# Side-chain replacements in a minibinder for Rpo6

The target is the DNA-directed RNA polymerase subunit Rpo6 from Thermoprotei.

Target sequence: MAPIYKLRSKKLTRYEYARAVAARALQLALGAPPLIDIEELGLRDPVEIAREEVRRGVVPIIIRRRYASGEEELIPLSEAIIEQN

Starting minibinder: DEDEEDDDEDEEEAKEKAAKVIRKALKKTKSPENRLLLKFMLVDLRSGTKEEAKAFKKIAKILMA

Structure prediction before any mutation:
Amino acid sequence: MAPIYKLRSKKLTRYEYARAVAARALQLALGAPPLIDIEELGLRDPVEIAREEVRRGVVPIIIRRRYASGEEELIPLSEAIIEQN
Amino acid sequence: DEDEEDDDEDEEEAKEKAAKVIRKALKKTKSPENRLLLKFMLVDLRSGTKEEAKAFKKIAKILMA
């Protein structure tokens, strides 16, 4: 477990965001139903759908973060802070 | 694009085809985020199924466009 003075950040890095998108895009390409209204949003391809779903925090996935100590932290996407830039 | 698929493809052949498309996409894709996606897919492909390999190939083609 990380030391208490190092506040756990739930903000996803670009790396973690991309990893979540890749995982979800695969599920969508295999036929999983979208979790958002893709017709209203004008989204068709699984990558763009996945990006929006992850950005909204609606995908039931867990982000695994590894620290230099070898410890791992599990962050449910619903608890993650996802910033747009 | 026309895909040439062999219905009797085994898992290893499907993975090899997907890997080729992913690596081709990596050479053509400038977006850092799309490149990260492709790299993760290439790693996950190793333990993937035949069906997952086909899905990764489709995604890689989308990312090349």

All structures and outcomes described here are computed predictions, and none comes from an experiment.

## E33->P and N34->A

Replacing E33 with proline and N34 with alanine in the binder's second helix makes the modelled interaction far weaker. In the starting design, N34 forms a hydrogen bond with target R51, and E33 grazes the same arginine. Afterwards the binder cannot be placed reliably. Alanine has no side-chain group for that bond, and proline can disturb a helix, so either could be responsible.

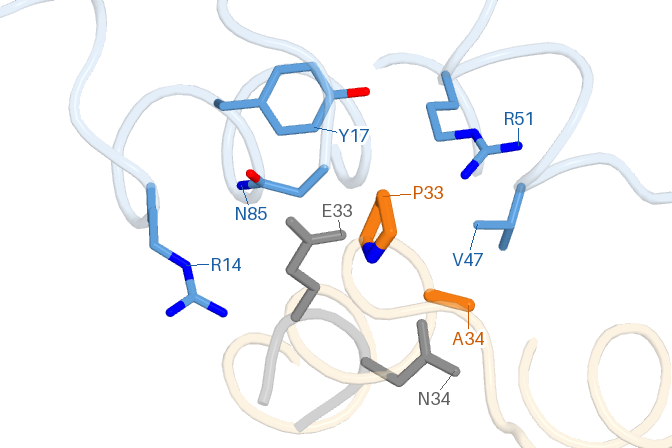
E33->P and N34->A near target R14, Y17, V47, R51 and N85, with old side chains in gray, new ones in orange and target residues in blue. The close-ups each come from a single predicted structure, whose polar contacts are dashed; the discussion ignores those that don't recur across predictions.

## E52->Y

With E52->Y in the binder's third helix, the design ranks lower than the starting one. The glutamate rests against target L26, while the tyrosine reaches both L26 and L30. An aromatic ring beside two leucines looks reasonable, and the contacts do not explain the decline. Touching more of the target does not guarantee a better design.

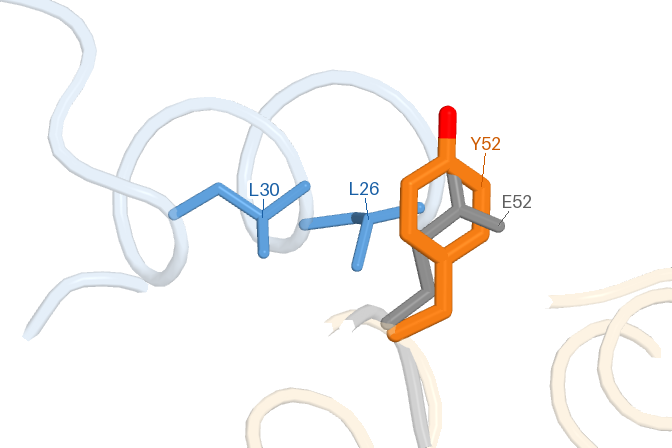
E52->Y with target L26 and L30.

## P32->E

P32->E, in the binder's second helix, leaves the ranking about the same. The proline only brushes target R14, and the glutamate makes no lasting contact. An acid near an arginine could form a salt bridge, but none appears, so the replacement is not kept.

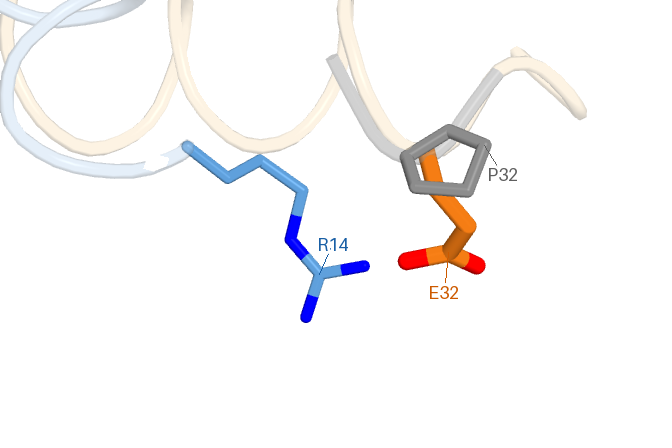
P32->E beside target R14.

## D8->L

The binder's D8->L replacement has little effect on predicted binding. This position lies in the acidic loop near the start of the chain, where neither residue holds a contact with Rpo6. Added hydrophobicity presumably needs a surface to bury itself against.

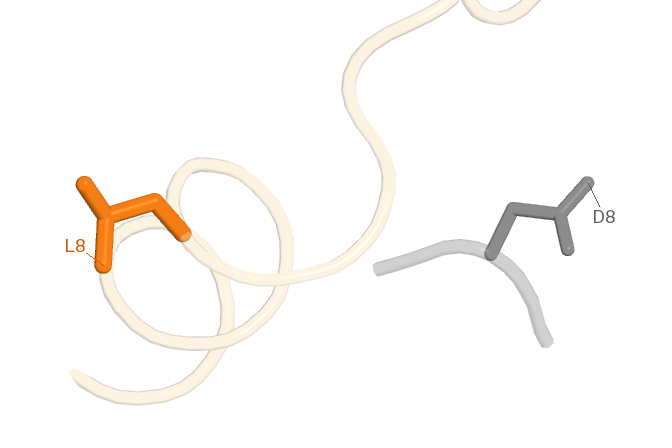
D8->L, with the earlier binder superimposed on the variant's pose and no target residue near enough to draw.

## E33->Y

E33->Y in the binder is predicted to destabilize the complex severely. The glutamate's light touch on target R51 gives way to a model with no trustworthy binding arrangement. So small a contact hardly explains so large a loss. Perhaps the charge matters near R51, since both tyrosine and the earlier proline remove it.

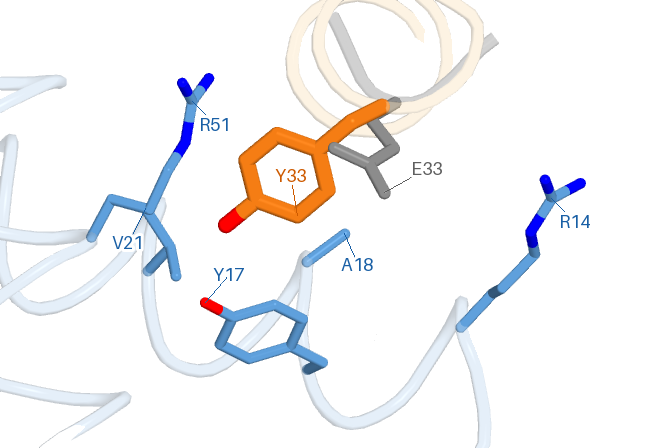
E33->Y among target R14, Y17, A18, V21 and R51.

## F40->E and F56->A

Combining F40->E and F56->A gives a binder predicted to bind far more weakly. F40, in the second helix, lies against target Y15, A18 and R19, while F56, in the third, covers target L26. Without them, the binder's position becomes uncertain. One replacement puts charge on a largely nonpolar patch and the other removes most of a side chain, and their effects cannot be separated.

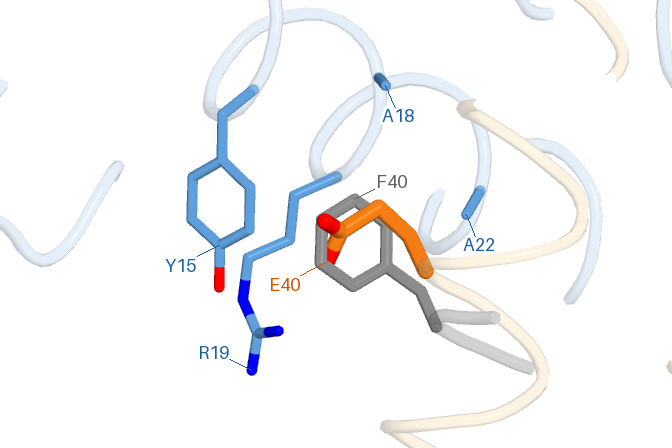
F40->E with target Y15, A18, R19 and A22.

## F40->M and F56->M

When the binder takes F40->M and F56->M, the modelled interaction is essentially unchanged. M40 still meets target Y15, A18 and R19, and M56 still meets target L26. Methionine is flexible and hydrophobic, which suggests that these sites need nonpolar bulk but can do without an aromatic ring. The starting design remains the best design so far.

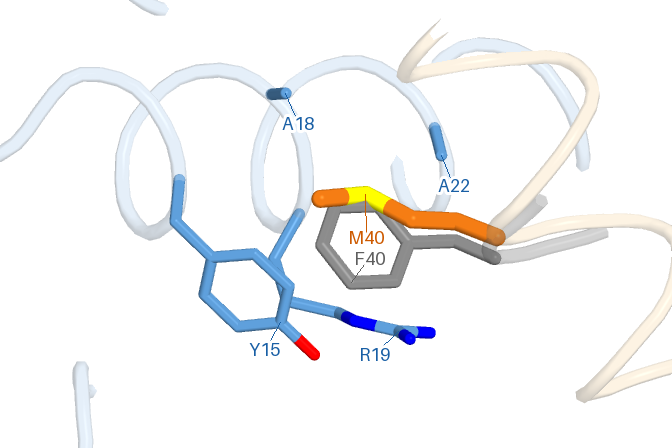
F40->M with target Y15, A18, R19 and A22.

## P32->S and F56->W

The design carrying P32->S and F56->W ranks about level with the starting binder. Serine skims target R14 much as proline does. Tryptophan keeps the contact with target L26 and extends to A22, so there seems to be room for a larger ring. The pair brings no clear benefit and is set aside.

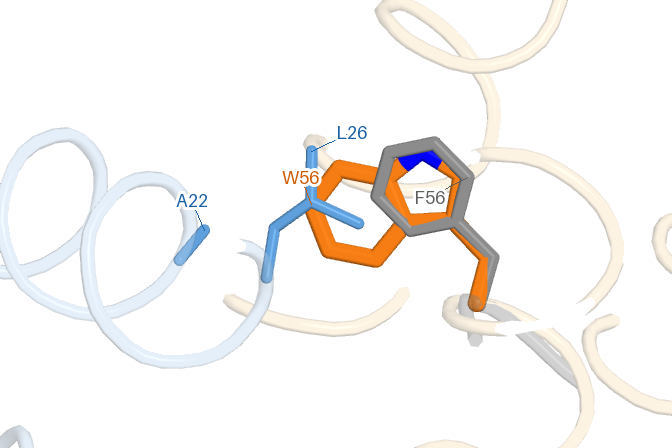
F56->W against target A22 and L26.

## F40->R

On its own, the binder replacement F40->R makes the modelled interaction much weaker. Phenylalanine's contacts with target Y15, A18 and R19 give way to an unreliable placement of the whole binder. Arginine would bring positive charge close to R19. Since the glutamate design also fares poorly and the methionine design holds up, the likeliest reading is that this site needs a hydrophobic side chain.

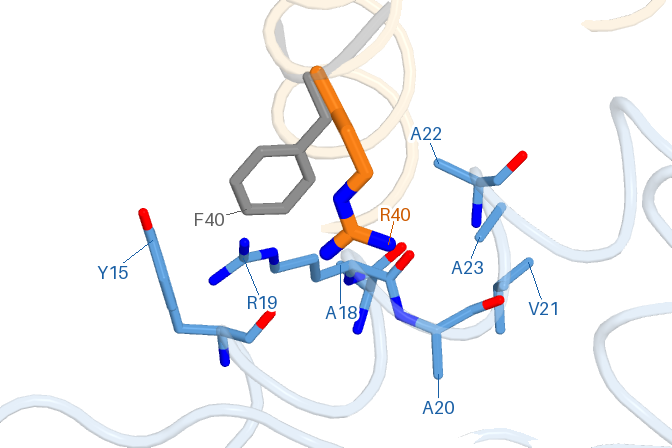
F40->R, superimposed on the earlier design's pose, with target Y15, A18, R19, A20, V21, A22 and A23.

## F56->L

F56->L in the binder's third helix is predicted to stabilize the complex. Both side chains contact target L26, so the gain comes without a new partner at this position. Leucine favors helices, and its compact, branched shape may fit L26 better than the rings or methionine do, while supplying bulk that alanine lacks. This becomes the best design so far, and L56 is carried forward.

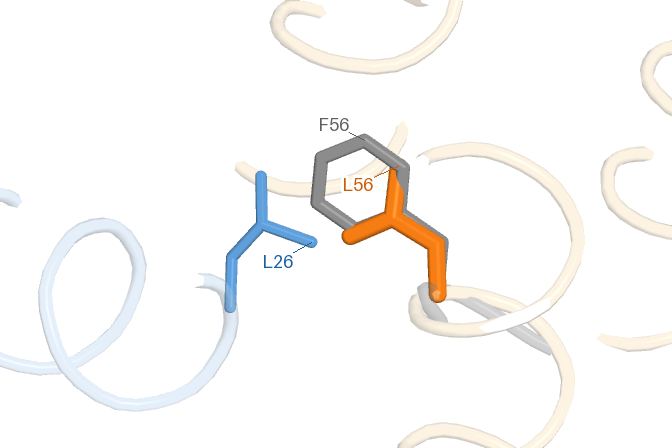
F56->L against target L26.

## D1->S and E52->Q

Adding D1->S and E52->Q yields a binder predicted to bind more tightly than the L56 design. Position 1, at the tip of the opening loop, has no persistent target contact either way. Q52 lies against target L26, as E52 does. Glutamine keeps roughly glutamate's shape without its charge, which may suit a nonpolar neighbor better than either the acid or the bulkier tyrosine.

Neither replacement is tested alone, so the credit belongs to the pair. Both join L56 in the best design so far.

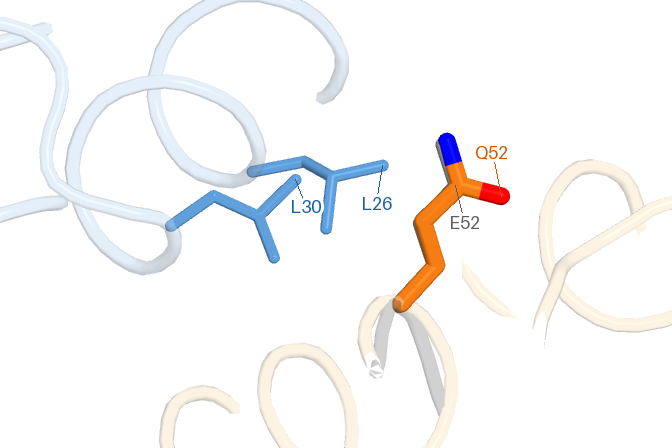
E52->Q with target L26 and L30.

## R46->K and I62->R

Together, the binder replacements R46->K and I62->R make no real difference to the ranking. Position 46, in the second helix, stays clear of the target. In the third helix, I62 sits against target P46, whereas R62 only grazes D45 and P46. Elsewhere, binder L36 gains contact with target R14 and binder A55 loses target A29. These shifts may offset each other, and the pair is not kept.

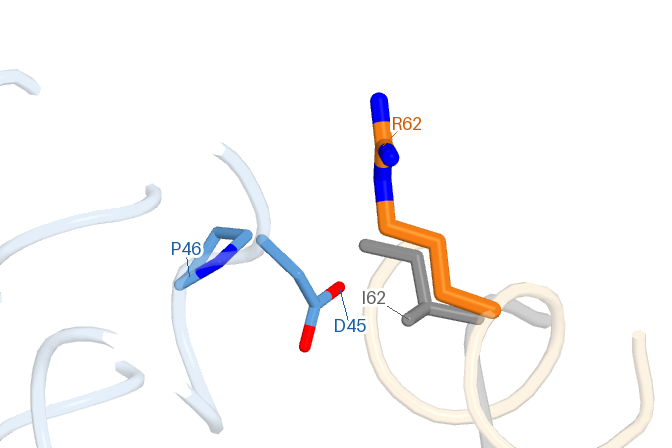
I62->R, from the design with R46->K, near target D45 and P46.

## N34->K and I62->R

Pairing N34->K with I62->R also leaves predicted binding about where it is in the best design so far. Binder position 34 loses its hydrogen bond to target R51, but neighboring E33 forms a salt bridge with that arginine. R62 trades isoleucine's contact with target P46 for a salt bridge to target D45. Again, binder L36 picks up target R14 and binder A55 leaves target A29.

The N34 hydrogen bond therefore appears dispensable, at least when other polar contacts form. Neither replacement is retained.

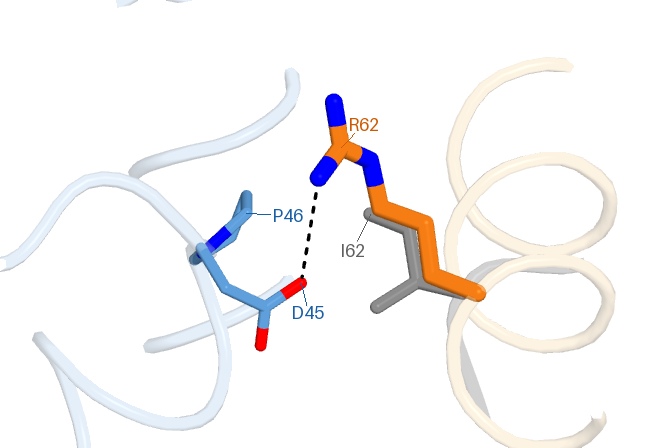
I62->R, from the design with N34->K, near target D45 and P46.

## D44->R

With D44->R in the binder's second helix, the design ranks far lower. In the best design so far, D44 forms a salt bridge with target R19. The variant adopts a different pose, with R44 against target L30. Reversing the charge would turn attraction to R19 into repulsion, a plausible reason for the move.

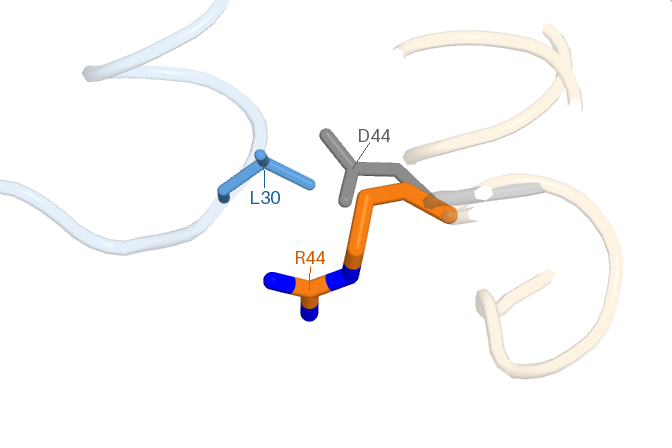
D44->R and target L30, with the earlier binder superimposed on the variant's pose.

## L37->V

The modelled interaction is about as strong after the binder's L37->V replacement as before. Leucine, in the second helix, nestles against target A18, V21 and A22. Valine keeps all three and adds target V47, while binder I62 gains contact with target D45. This hydrophobic patch seems to accept either aliphatic side chain, and L37 stays.

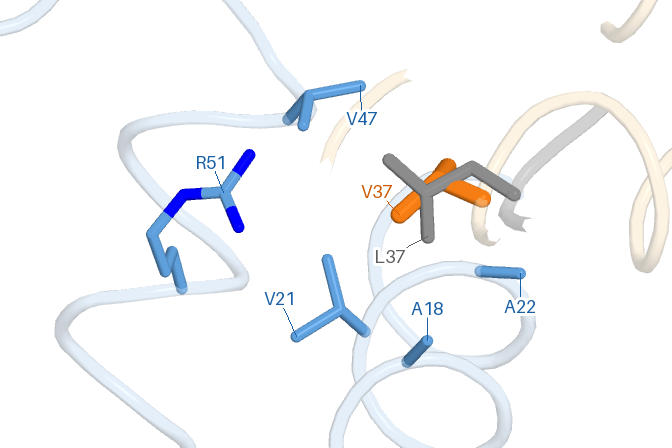
L37->V among target A18, V21, A22, V47 and R51.

## T29->V

T29->V, in the loop before the binder's second helix, has no appreciable effect on the ranking. Valine resembles threonine in shape, with a methyl group in place of the hydroxyl. Neither keeps contact with Rpo6, which probably explains the indifference, and T29 is retained.

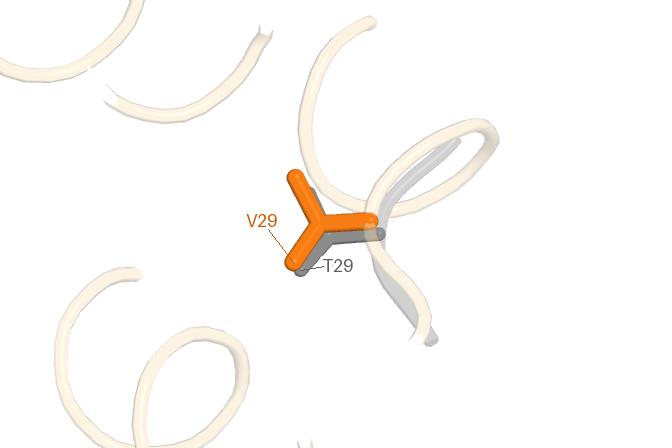
T29->V, with no target residue near enough to draw.

## I62->R

Alone, I62->R is predicted neither to stabilize nor to destabilize the complex appreciably. The binder exchanges isoleucine's packing against target P46 for glancing contacts with D45 and P46, and binder A55 loses target A29. The salt bridge seen alongside N34->K is absent. Across these designs, arginine appears tolerated without offering an advantage, so I62 stays.

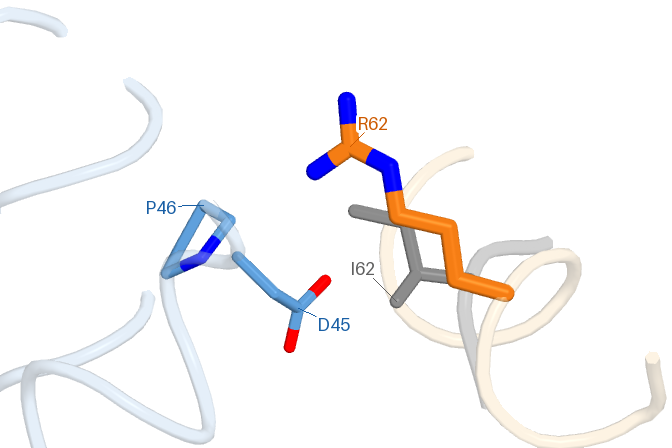
I62->R near target D45 and P46.

## N34->E and D44->W

A binder with N34->E and D44->W is predicted to bind much more weakly than the best design so far. E34 turns the hydrogen bond with target R51 into a salt bridge. W44 gives up the salt bridge with target R19 and instead lies across R19, A22 and A23. Target L26 also loses binder Q52 and gains binder I59.

Both replacements tried at position 44 remove the acid, and both designs fare poorly. That points to the lost pairing with R19, although a cost from E34 cannot be excluded.

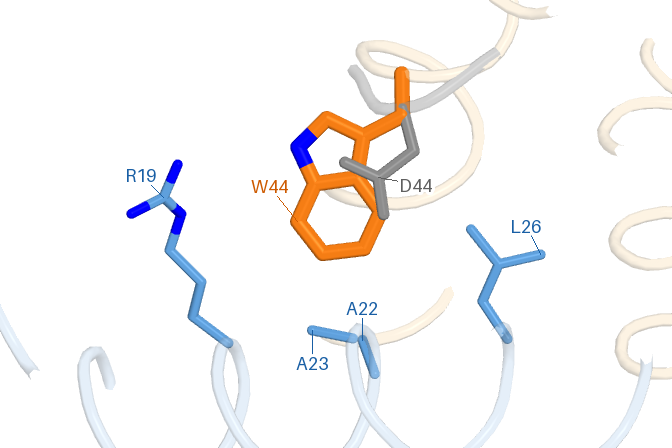
D44->W with target R19, A22, A23 and L26.

## D10->T and K39->G

D10->T and K39->G in the binder leave the modelled interaction roughly unchanged. Neither position 10, in the opening loop, nor position 39, in the second helix, engages the target before or after. Binder L36 gains contact with target R14, without evident benefit. Glycine often loosens a helix, but no net cost shows here. The pair is not carried forward.

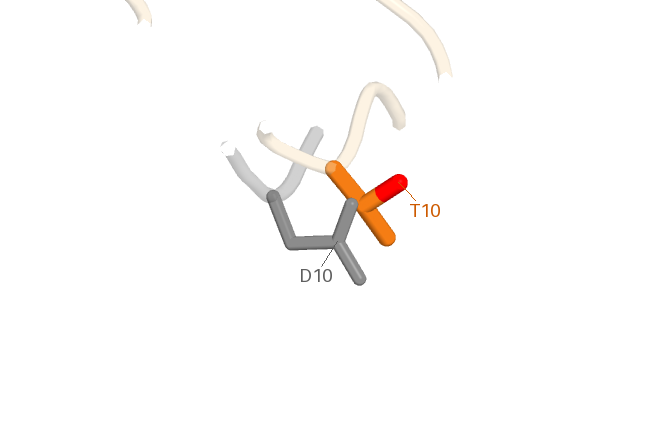
D10->T, with no target residue near enough to draw.

## The final design

The best design overall carries D1->S, E52->Q and F56->L. It ranks far higher than the starting binder, and its interface is predicted with confidence.

Final sequence: SEDEEDDDEDEEEAKEKAAKVIRKALKKTKSPENRLLLKFMLVDLRSGTKEQAKALKKIAKILMA

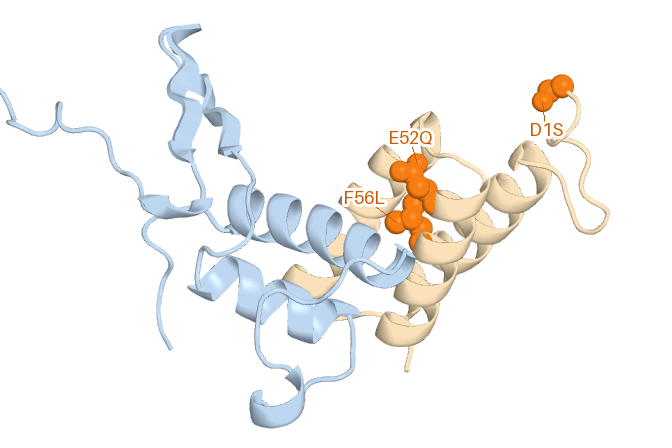
The final complex, with the target in pale blue, the binder in pale orange and side chains that differ from the start as orange spheres.

## What Rpo6 wants from a binder

The predictions favor two helices presenting hydrophobic side chains to a largely nonpolar target surface. From the binder's second helix, L36, L37 and F40 together cover target A18, R19, V21 and A22. Valine is tolerated at position 37, and methionine at 40 in a design that also has M56.

From the binder's third helix, A55 and I59 cover target A25, A29 and L30, while I62 and L63 meet target P46 and V47. Against target L26, the predictions favor leucine at binder position 56 and glutamine at 52, the latter tested only alongside D1->S.

Polar contacts complete the interface. The models favor an acid at binder position 44 to pair with target R19, and keeping binder E33 near target R51. Binder N34 forms a hydrogen bond with R51 but seems more replaceable.

The predictions argue against charge at binder position 40, loss of the acid at 44, and tyrosine at 33 or 52. Proline at 33 and alanine at 56 are also suspect, though each is tested only in a pair. Extra contacts alone are a poor guide, and replacements confined to positions away from the target bring no predicted gain.